# Tuning an antibody Fv against an archaeal DUF3860 protein

Target, a DUF3860 domain-containing protein from Archaea: MGRRWNEERRRNHQQAEWIVAWLRDNGPASIRQIVTALNGAGREVKAHIIQRALLKSPFVAKAGETNLDGEIHSLWVFSAD

Starting Fv, with chains VH and VL: VH: QVQLVQSGAEVKKPGASVKVSCKASGYTFTDLYINWMRQAPGQGLEWMGWIYPNNGNTKYADKFQGRVTFTLDTSISTAYMELSRLRSDDTAVYYCARLIVDEGNTFYWGQGTLVTVSS VL: DVVMTQSPLSLPVTLGQPASISCRSSQSVTDDDGDTYLHWYLQKPGQSPQLLIYKGSNRASGVPDRFSGSGSGTDFTLKISRVEAEDVGVYYCMQSLNLTATFGQGTKLEIK

Predicted structure:
């Protein structure tokens, strides 16, 4: 019970680190672009986990929306403010 | 203190190119987007595009696509805007600005650089 | 491309009187999550633009509370409750959705 909580917190922290680092190096980007990139690098993270990490992180910010293949997607950037 | 200091005024002939510099200090140069705007004498403001210093990604406004190039020298925390095939209606004050995403993508502006294009 | 239309373009005002500037966008500058990417700048004579209002209604640091912004979607208003001599200049609305920017034509505020 306590060990499972600690492992989940470590996984969530690592996923957030991957997302923030990827955006810093490759932004601006949509969640779909982040999903595609992380999956291709063997760091599978589902879109709703990415969205949650982006909403909680002080190192990223929403910058609007973009059109990808006729669909509207949130646009995200690294922000150290 | 955050500062964006631009190069001095320039006079160019039609058909030439101009390269305006923008030196940043007081923050980590690679962390924040640099935007470029211009303002013709007595006219409104036009957005030209941005560059992200961390990876060199750019976006150019459609009007300037093919004539403007944004570049960097990260060793001296400096961004550059080069505009080619100058015309008289390119006479303007050119501004660099740092993007502030937490305010909804507002700008913190440099002092401006007057570029005059005349025969 | 988002077109920003300001009115009036020229605004002569008597000192101490209120002023109001309208800004309309050709499409919504509020995203699907309700975040507004509409801002107001003042360019005083001979100066770079300075931020007054961000995200429709938030005053930037050091901006007097006689300045207020309101609106959403496509219709926005900047109000000055009592115009002072230092308020002279050109006011611009700007949208910045999707890391692009479009400015209104500007409203030149002058003291009568």
């Amino acid at each position: 019970m306590g060990r499972r909580w600690n492992e989940e917190r470590r996984r969530n922290h690592q996923q957030a680190e991957w997302i923030v680092a990827w955006l810093r190096d490759n932004g601006p980007a949509s969640i779909r672009q982040i999903v595609t990139a992380l999956n291709g690098a063997g760091r599978e993270v589902k879109a709703h986990i990415i969205q949650r990490a982006l909403l909680k992180s002080p190192f990223v910010a929403k910058a609007g929306e973009t059109n990808l293949d006729g669909e509207i997607h949130s646009l995200w950037v690294f922000s150290a403010d | 203190q955050v500062q964006l200091v631009q190069s001095g005024a320039e006079v160019k002939k039609p058909g030439a190119s101009v390269k305006v510099s923008c030196k940043a200090s007081g923050y980590t140069f690679t962390d924040l987007y640099i935007n470029w705007m211009r303002q013709a004498p007595g006219q409104g403001l036009e957005w030209m595009g941005w560059i992200y210093p961390n990876n060199g990604n750019t976006k150019y406004a459609d009007k300037f696509q093919g004539r403007v190039t944004f570049t960097l020298d990260t060793s001296i925390s400096t961004a550059y805007m080069e505009l080619s095939r100058l015309r008289s209606d390119d006479t303007a004050v050119y501004y660099c600005a740092r993007l502030i995403v937490d305010e909804g993508n507002t700008f913190y502006w440099g002092q401006g650089t007057l570029v005059t294009v005349s025969s | 491309d988002v077109v920003m239309t300001q009115s009036p373009l020229s605004l002569p005002v008597t000192l101490g009187q209120p002023a109001s500037i309208s800004c309309r966008s050709s499409q919504s500058v509020t995203d699907d999550d309700g975040d507004t990417y509409l801002h107001w700048y003042l360019q005083k004579p001979g100066q770079s633009p300075q931020l007054l209002i961000y995200k429709g209604s938030n005053r930037a640091s050091g901006v007097p509370d006689r300045f207020s912004g309101s609106g959403s979607g496509t219709d926005f208003t900047l109000k000055i409750s009592r115009v002072e001599a230092e308020d002279v200049g050109v006011y611009y609305c700007m949208q910045s959705l999707n890391l692009t920017a479009t400015f209104g034509q500007g409203t030149k505020l002058e003291i009568k």

The site on the target combines a helix end and adjoining loop (Leu23 to Pro28), a strand surface including Ala61 to Thr66, Val77 and Phe78, and the terminal loop (Ser79 to Asp81). Numbering runs sequentially along each chain, without an antibody scheme.

All structures here are predicted, and the effect of each mutation is inferred from computation rather than measured. Each variant is built on and compared with the current lead, initially the starting Fv.

## 1. VL Asp31 to Tyr

Changing VL Asp31 to Tyr sends computed binding sharply down. In CDR-L1, the aspartate forms a salt bridge with target Lys62 and rests against Glu65. The variant has no reliable pose, but a bulky, neutral ring probably cannot replace that charge pairing.

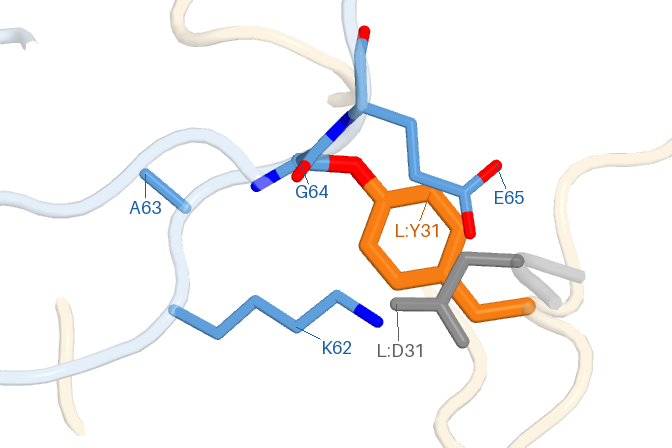
VL Asp31 to Tyr beside target Lys62 to Glu65, with the old side chain gray, the new one orange and target residues blue. Only one of the repeated predictions is pictured each time, with dashes for its possible hydrogen bonds; the text follows the consensus of the predictions, so the two can differ.

## 2. VH Arg98 to Asn

With VH Arg98 to Asn, the modelled interface deteriorates severely. This arginine at the base of CDR-H3 only grazes target Asp81, and the variant cannot be placed with confidence, so contacts explain little. The arginine may support the loop's shape or offset nearby negative charge.

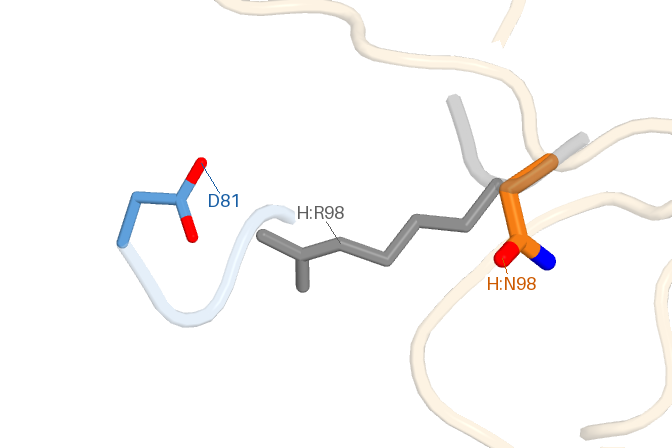
VH Arg98 to Asn near target Asp81.

## 3. VH Asn54 to Arg

Mutating VH Asn54 to Arg improves the modelled interface. This CDR-H2 position trades a hydrogen bond to the backbone of target Arg24 for a salt bridge with Asp25, and lies against both residues. VH Asp31 also gains a salt bridge with target Arg24. The new pairs apparently outweigh the cost of bringing two arginines close, and this variant becomes the current lead.

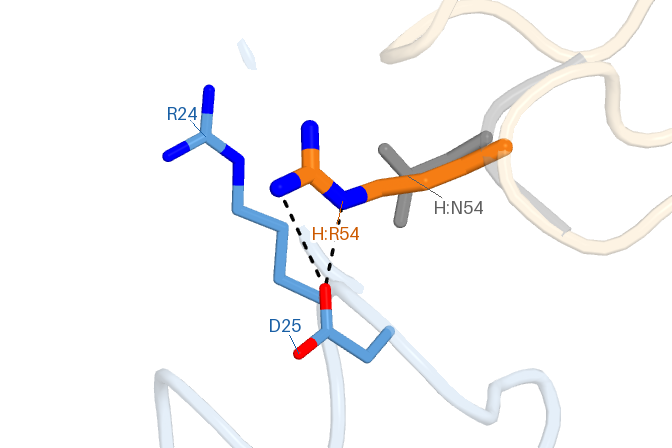
VH Asn54 to Arg beside target Arg24 and Asp25.

## 4. VH Val101 to Glu

Computed binding falls steeply on changing VH Val101 to Glu. The CDR-H3 valine sits on target Ala61 and Val77. No dependable pose emerges for the variant; a likely cause is the cost of burying a carboxylate against this nonpolar patch.

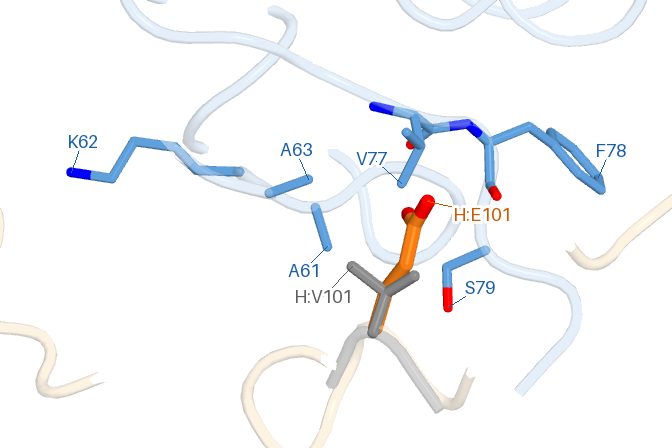
VH Val101 to Glu, overlaid on the current lead's pose, near target Ala61, Val77 and Ser79.

## 5. VH Asp31 to Leu, Arg54 to Gln and Val101 to Ile

Combining VH Asp31 to Leu, Arg54 to Gln and Val101 to Ile makes the modelled interface much worse. VH Leu31 touches target Arg24 without a salt bridge, VH Gln54 offers target Asp25 only a hydrogen bond, and VH Ile101 keeps target Val77 while exchanging Ala61 for Ser79. VL Asp35 also loses its salt bridge with target Lys62. Lost charge pairing is a plausible cause, though the blame cannot be apportioned.

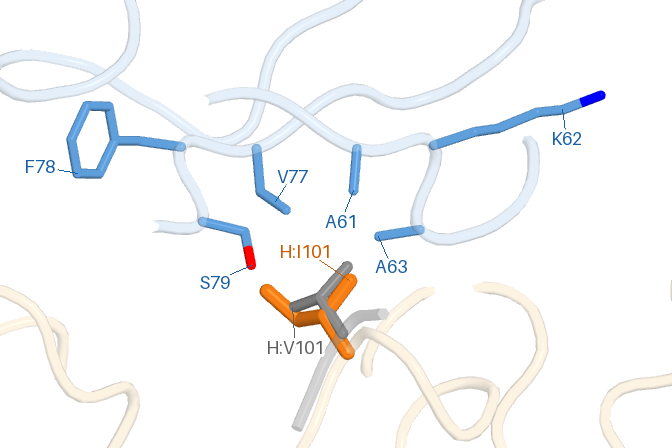
VH Val101 to Ile near target Ala61, Val77 and Ser79.

## 6. VL Tyr37 to Asp

VL Tyr37 to Asp brings a large drop in computed binding. The CDR-L1 tyrosine lies over target Ala63 and Gly64, whose small size lets a ring approach the strand. The variant's pose is uncertain, but a short, charged side chain seems a poor cover for this surface.

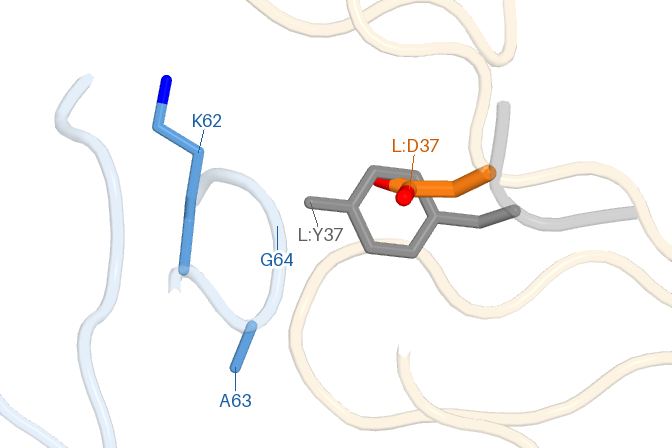
VL Tyr37 to Asp beside target Lys62, Ala63 and Gly64.

## 7. VH Leu32 to Tyr

On changing VH Leu32 to Tyr, computed binding goes up. The CDR-H1 leucine has no consistent target contact, whereas tyrosine reaches target Ala80 and Asp81 and hydrogen-bonds to the latter. VH Asp31 and Val101 also gain contacts with this loop, although VH Arg98 loses a salt bridge it makes with target Asp81 in the preceding lead. Greater reach and a polar tip probably account for the gain. The mutation is carried forward.

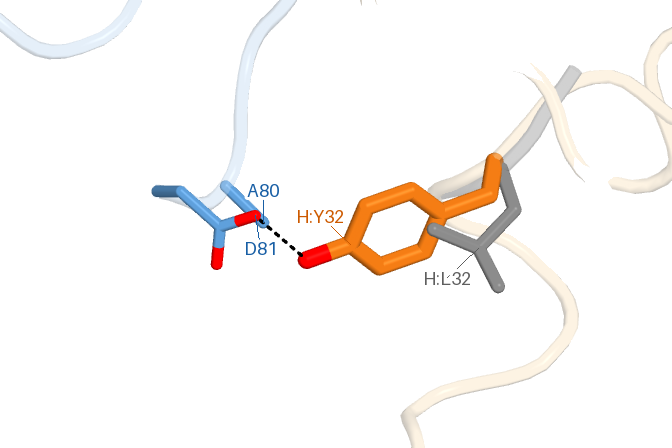
VH Leu32 to Tyr beside target Ala80 and Asp81.

## 8. VH Asp31 to Met

The modelled interface deteriorates with VH Asp31 to Met. Methionine preserves this CDR-H1 position's contacts with target Phe78 and Ala80 but gives up the salt bridge with Arg24, suggesting that charge matters here.

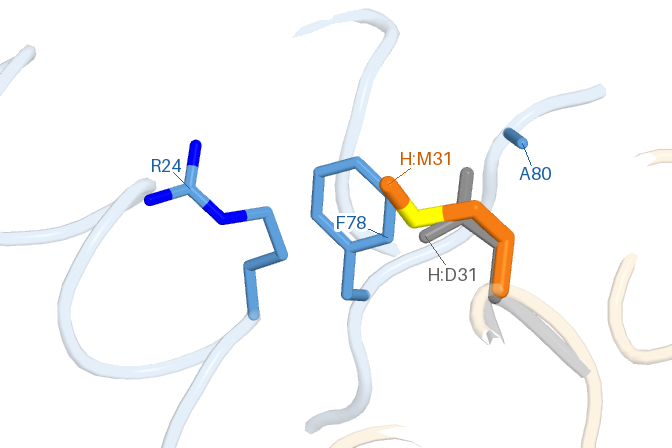
VH Asp31 to Met among target Arg24, Phe78 and Ala80.

## 9. VH Asp31 to Leu

VH Asp31 to Leu, now on its own, lowers computed binding. Leucine touches all the aspartate's partners, target Arg24, Phe78 and Ala80. Nonpolar contact with the arginine appears to be no substitute for pairing with its charge.

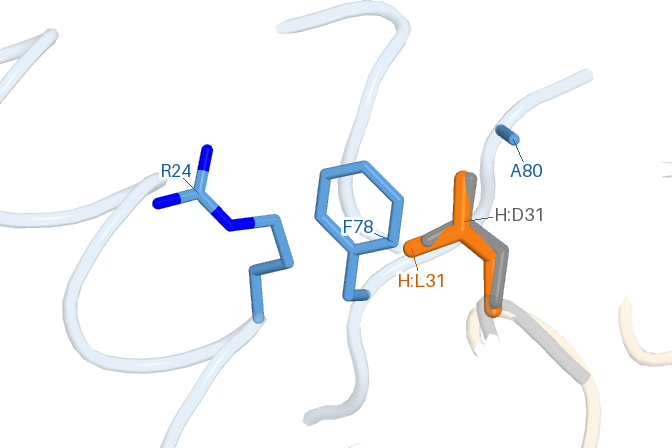
VH Asp31 to Leu among target Arg24, Phe78 and Ala80.

## 10. VH Asp31 to Ala

Trimming VH Asp31 to Ala also takes computed binding down. Alanine loses target Arg24 and Phe78 and merely brushes Ala80. All three single replacements remove the salt bridge, as well as the contact between VH Val101 and target Ser79. Because their sizes differ, the missing charge is the simplest shared explanation.

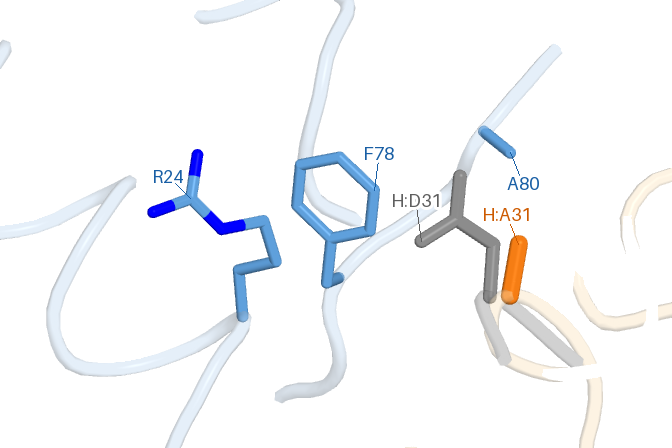
VH Asp31 to Ala among target Arg24, Phe78 and Ala80.

## 11. VH Tyr33 to Phe, VH Asn105 to Tyr and VL Asp32 to Ser

Together, VH Tyr33 to Phe, VH Asn105 to Tyr and VL Asp32 to Ser improve the modelled interface, and all three enter the current lead. VH Phe33 keeps a ring against target Pro28 and Val77. VH Tyr105 loses the asparagine's hydrogen bond to the backbone of target Ala63 and finds no stable partner. VL Ser32 retains a backbone hydrogen bond to target Glu65 and adds one from its side chain, while losing contact with Ile72. Replacing an acid beside that glutamate plausibly relieves repulsion, but this mutation is not tested alone.

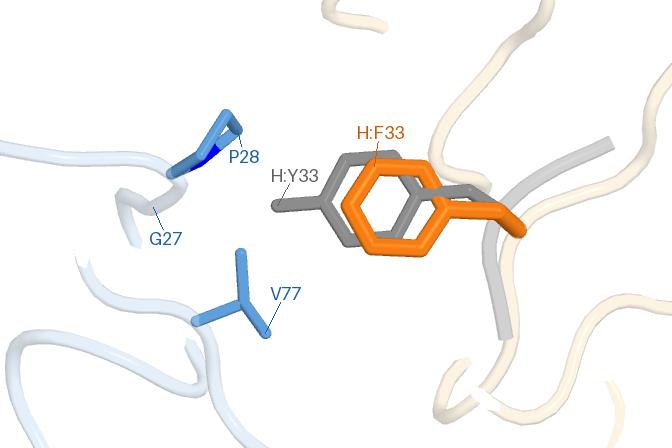
VH Tyr33 to Phe near target Gly27, Pro28 and Val77.

## 12. VH Tyr32 to His, Phe33 to Tyr and Asp102 to Arg

With VH Tyr32 to His, Phe33 to Tyr and Asp102 to Arg, computed binding stays about level. VH Arg102 hydrogen-bonds to the backbone of target Ser57, Pro58 and Val60, where the aspartate only skims Ser79 and Asp81. However, VH His32 has little of the tyrosine's contact with target Ala80, while VH Tyr33 keeps the same partners. Gains and losses may cancel, and the current lead stands.

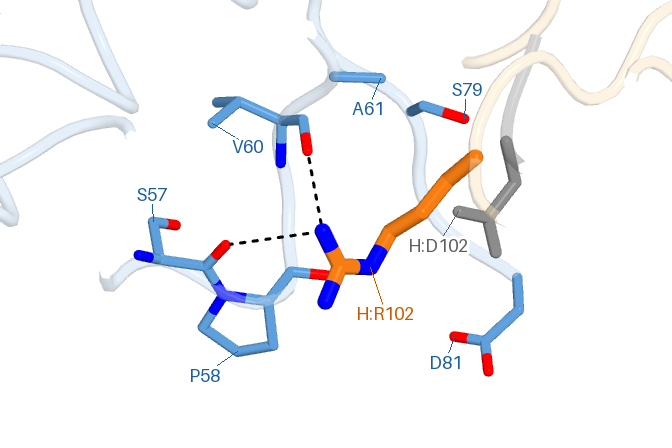
VH Asp102 to Arg near target Ser57, Pro58, Val60 and Ser79.

## 13. VH Phe33 to Tyr

Returning VH Phe33 to Tyr alone leaves the modelled interface essentially as good. The ring still meets target Pro28, though no longer Val77. The hydroxyl seems unimportant, suggesting that the gain in variant 11 comes from one or both of its other mutations. VH Phe33 stays.

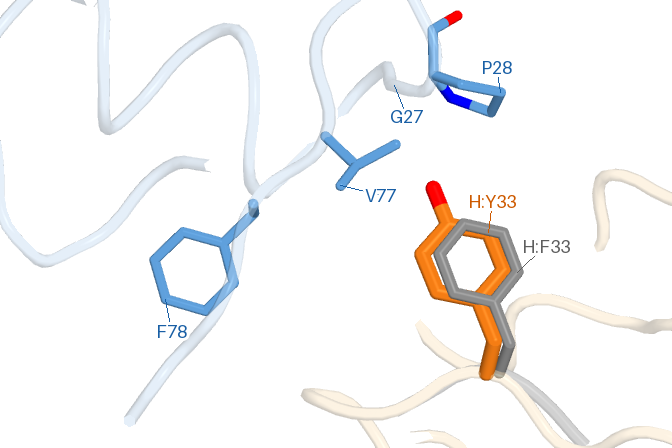
VH Phe33 to Tyr near target Gly27, Pro28, Val77 and Phe78.

## 14. VH Asn57 to His, VL Ser32 to Thr and VL Asp33 to Arg

When VH Asn57 to His joins VL Ser32 to Thr and VL Asp33 to Arg, the modelled interface deteriorates. VH His57 loses the hydrogen bond to the backbone of target Gly27. VL Thr32 preserves the bonds to target Glu65, but VL Arg33 puts a positive charge beside target Lys62 in place of a salt bridge. The charge reversal and lost hydrogen bond are both suspects, and neither is isolated.

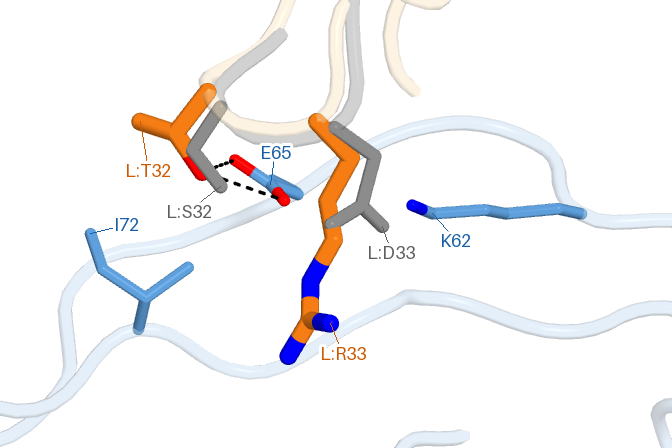
VL Ser32 to Thr and Asp33 to Arg near target Lys62, Glu65 and Ile72.

## 15. VH Tyr52 to Ala

Shortening VH Tyr52 to Ala drives computed binding far down. The CDR-H2 tyrosine lies against target Arg24 and hydrogen-bonds to its backbone, whereas alanine makes no lasting contact. VH Asp31 loses its salt bridge too, so the ring may help hold the arginine in position.

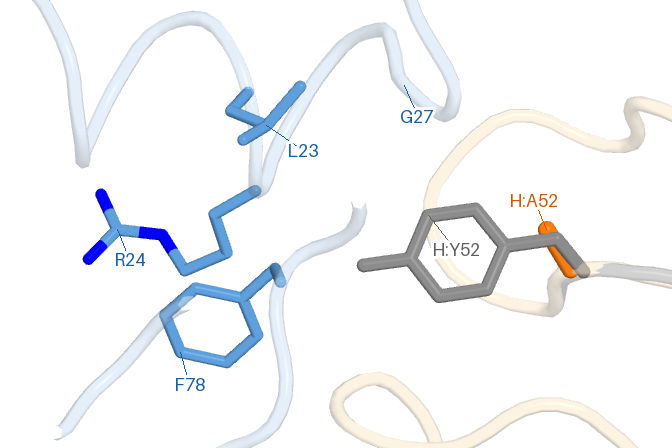
VH Tyr52 to Ala near target Leu23, Arg24, Gly27 and Phe78.

## The final design and what the target favors

The best design is variant 11: VH: QVQLVQSGAEVKKPGASVKVSCKASGYTFTDYFINWMRQAPGQGLEWMGWIYPRNGNTKYADKFQGRVTFTLDTSISTAYMELSRLRSDDTAVYYCARLIVDEGYTFYWGQGTLVTVSS VL: DVVMTQSPLSLPVTLGQPASISCRSSQSVTDSDGDTYLHWYLQKPGQSPQLLIYKGSNRASGVPDRFSGSGSGTDFTLKISRVEAEDVGVYYCMQSLNLTATFGQGTKLEIK

It carries VH Leu32 to Tyr, Tyr33 to Phe, Asn54 to Arg and Asn105 to Tyr, plus VL Asp32 to Ser. Its interface is confidently predicted, and its computed binding is far above that of the starting Fv.

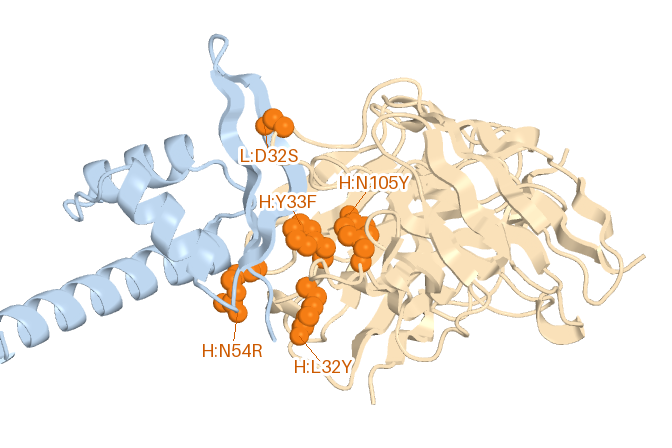
The final complex, with the target pale blue, the Fv pale orange and side chains that differ from the start as orange spheres.

The predictions favor matched charges at both ends of the site. At the helix, that means Asp at VH 31 for target Arg24 and Arg at VH 54 for target Asp25. On the strand, it means aspartates at VL 31, 33 and 35 around target Lys62, probably with a small, neutral hydrogen-bond donor at VL 32 facing target Glu65.

They also favor tyrosines at VH 52 against target Arg24, at VL 37 over target Ala63 and Gly64, and at VH 32 by the terminal loop. Valine suits VH 101 on target Val77, either Phe or Tyr serves at VH 33, and VH Arg98 is worth keeping despite its sparse contacts. The changes to avoid are removing the paired acids, placing charge on the nonpolar patch, and shrinking the rings at VH 52 and VL 37.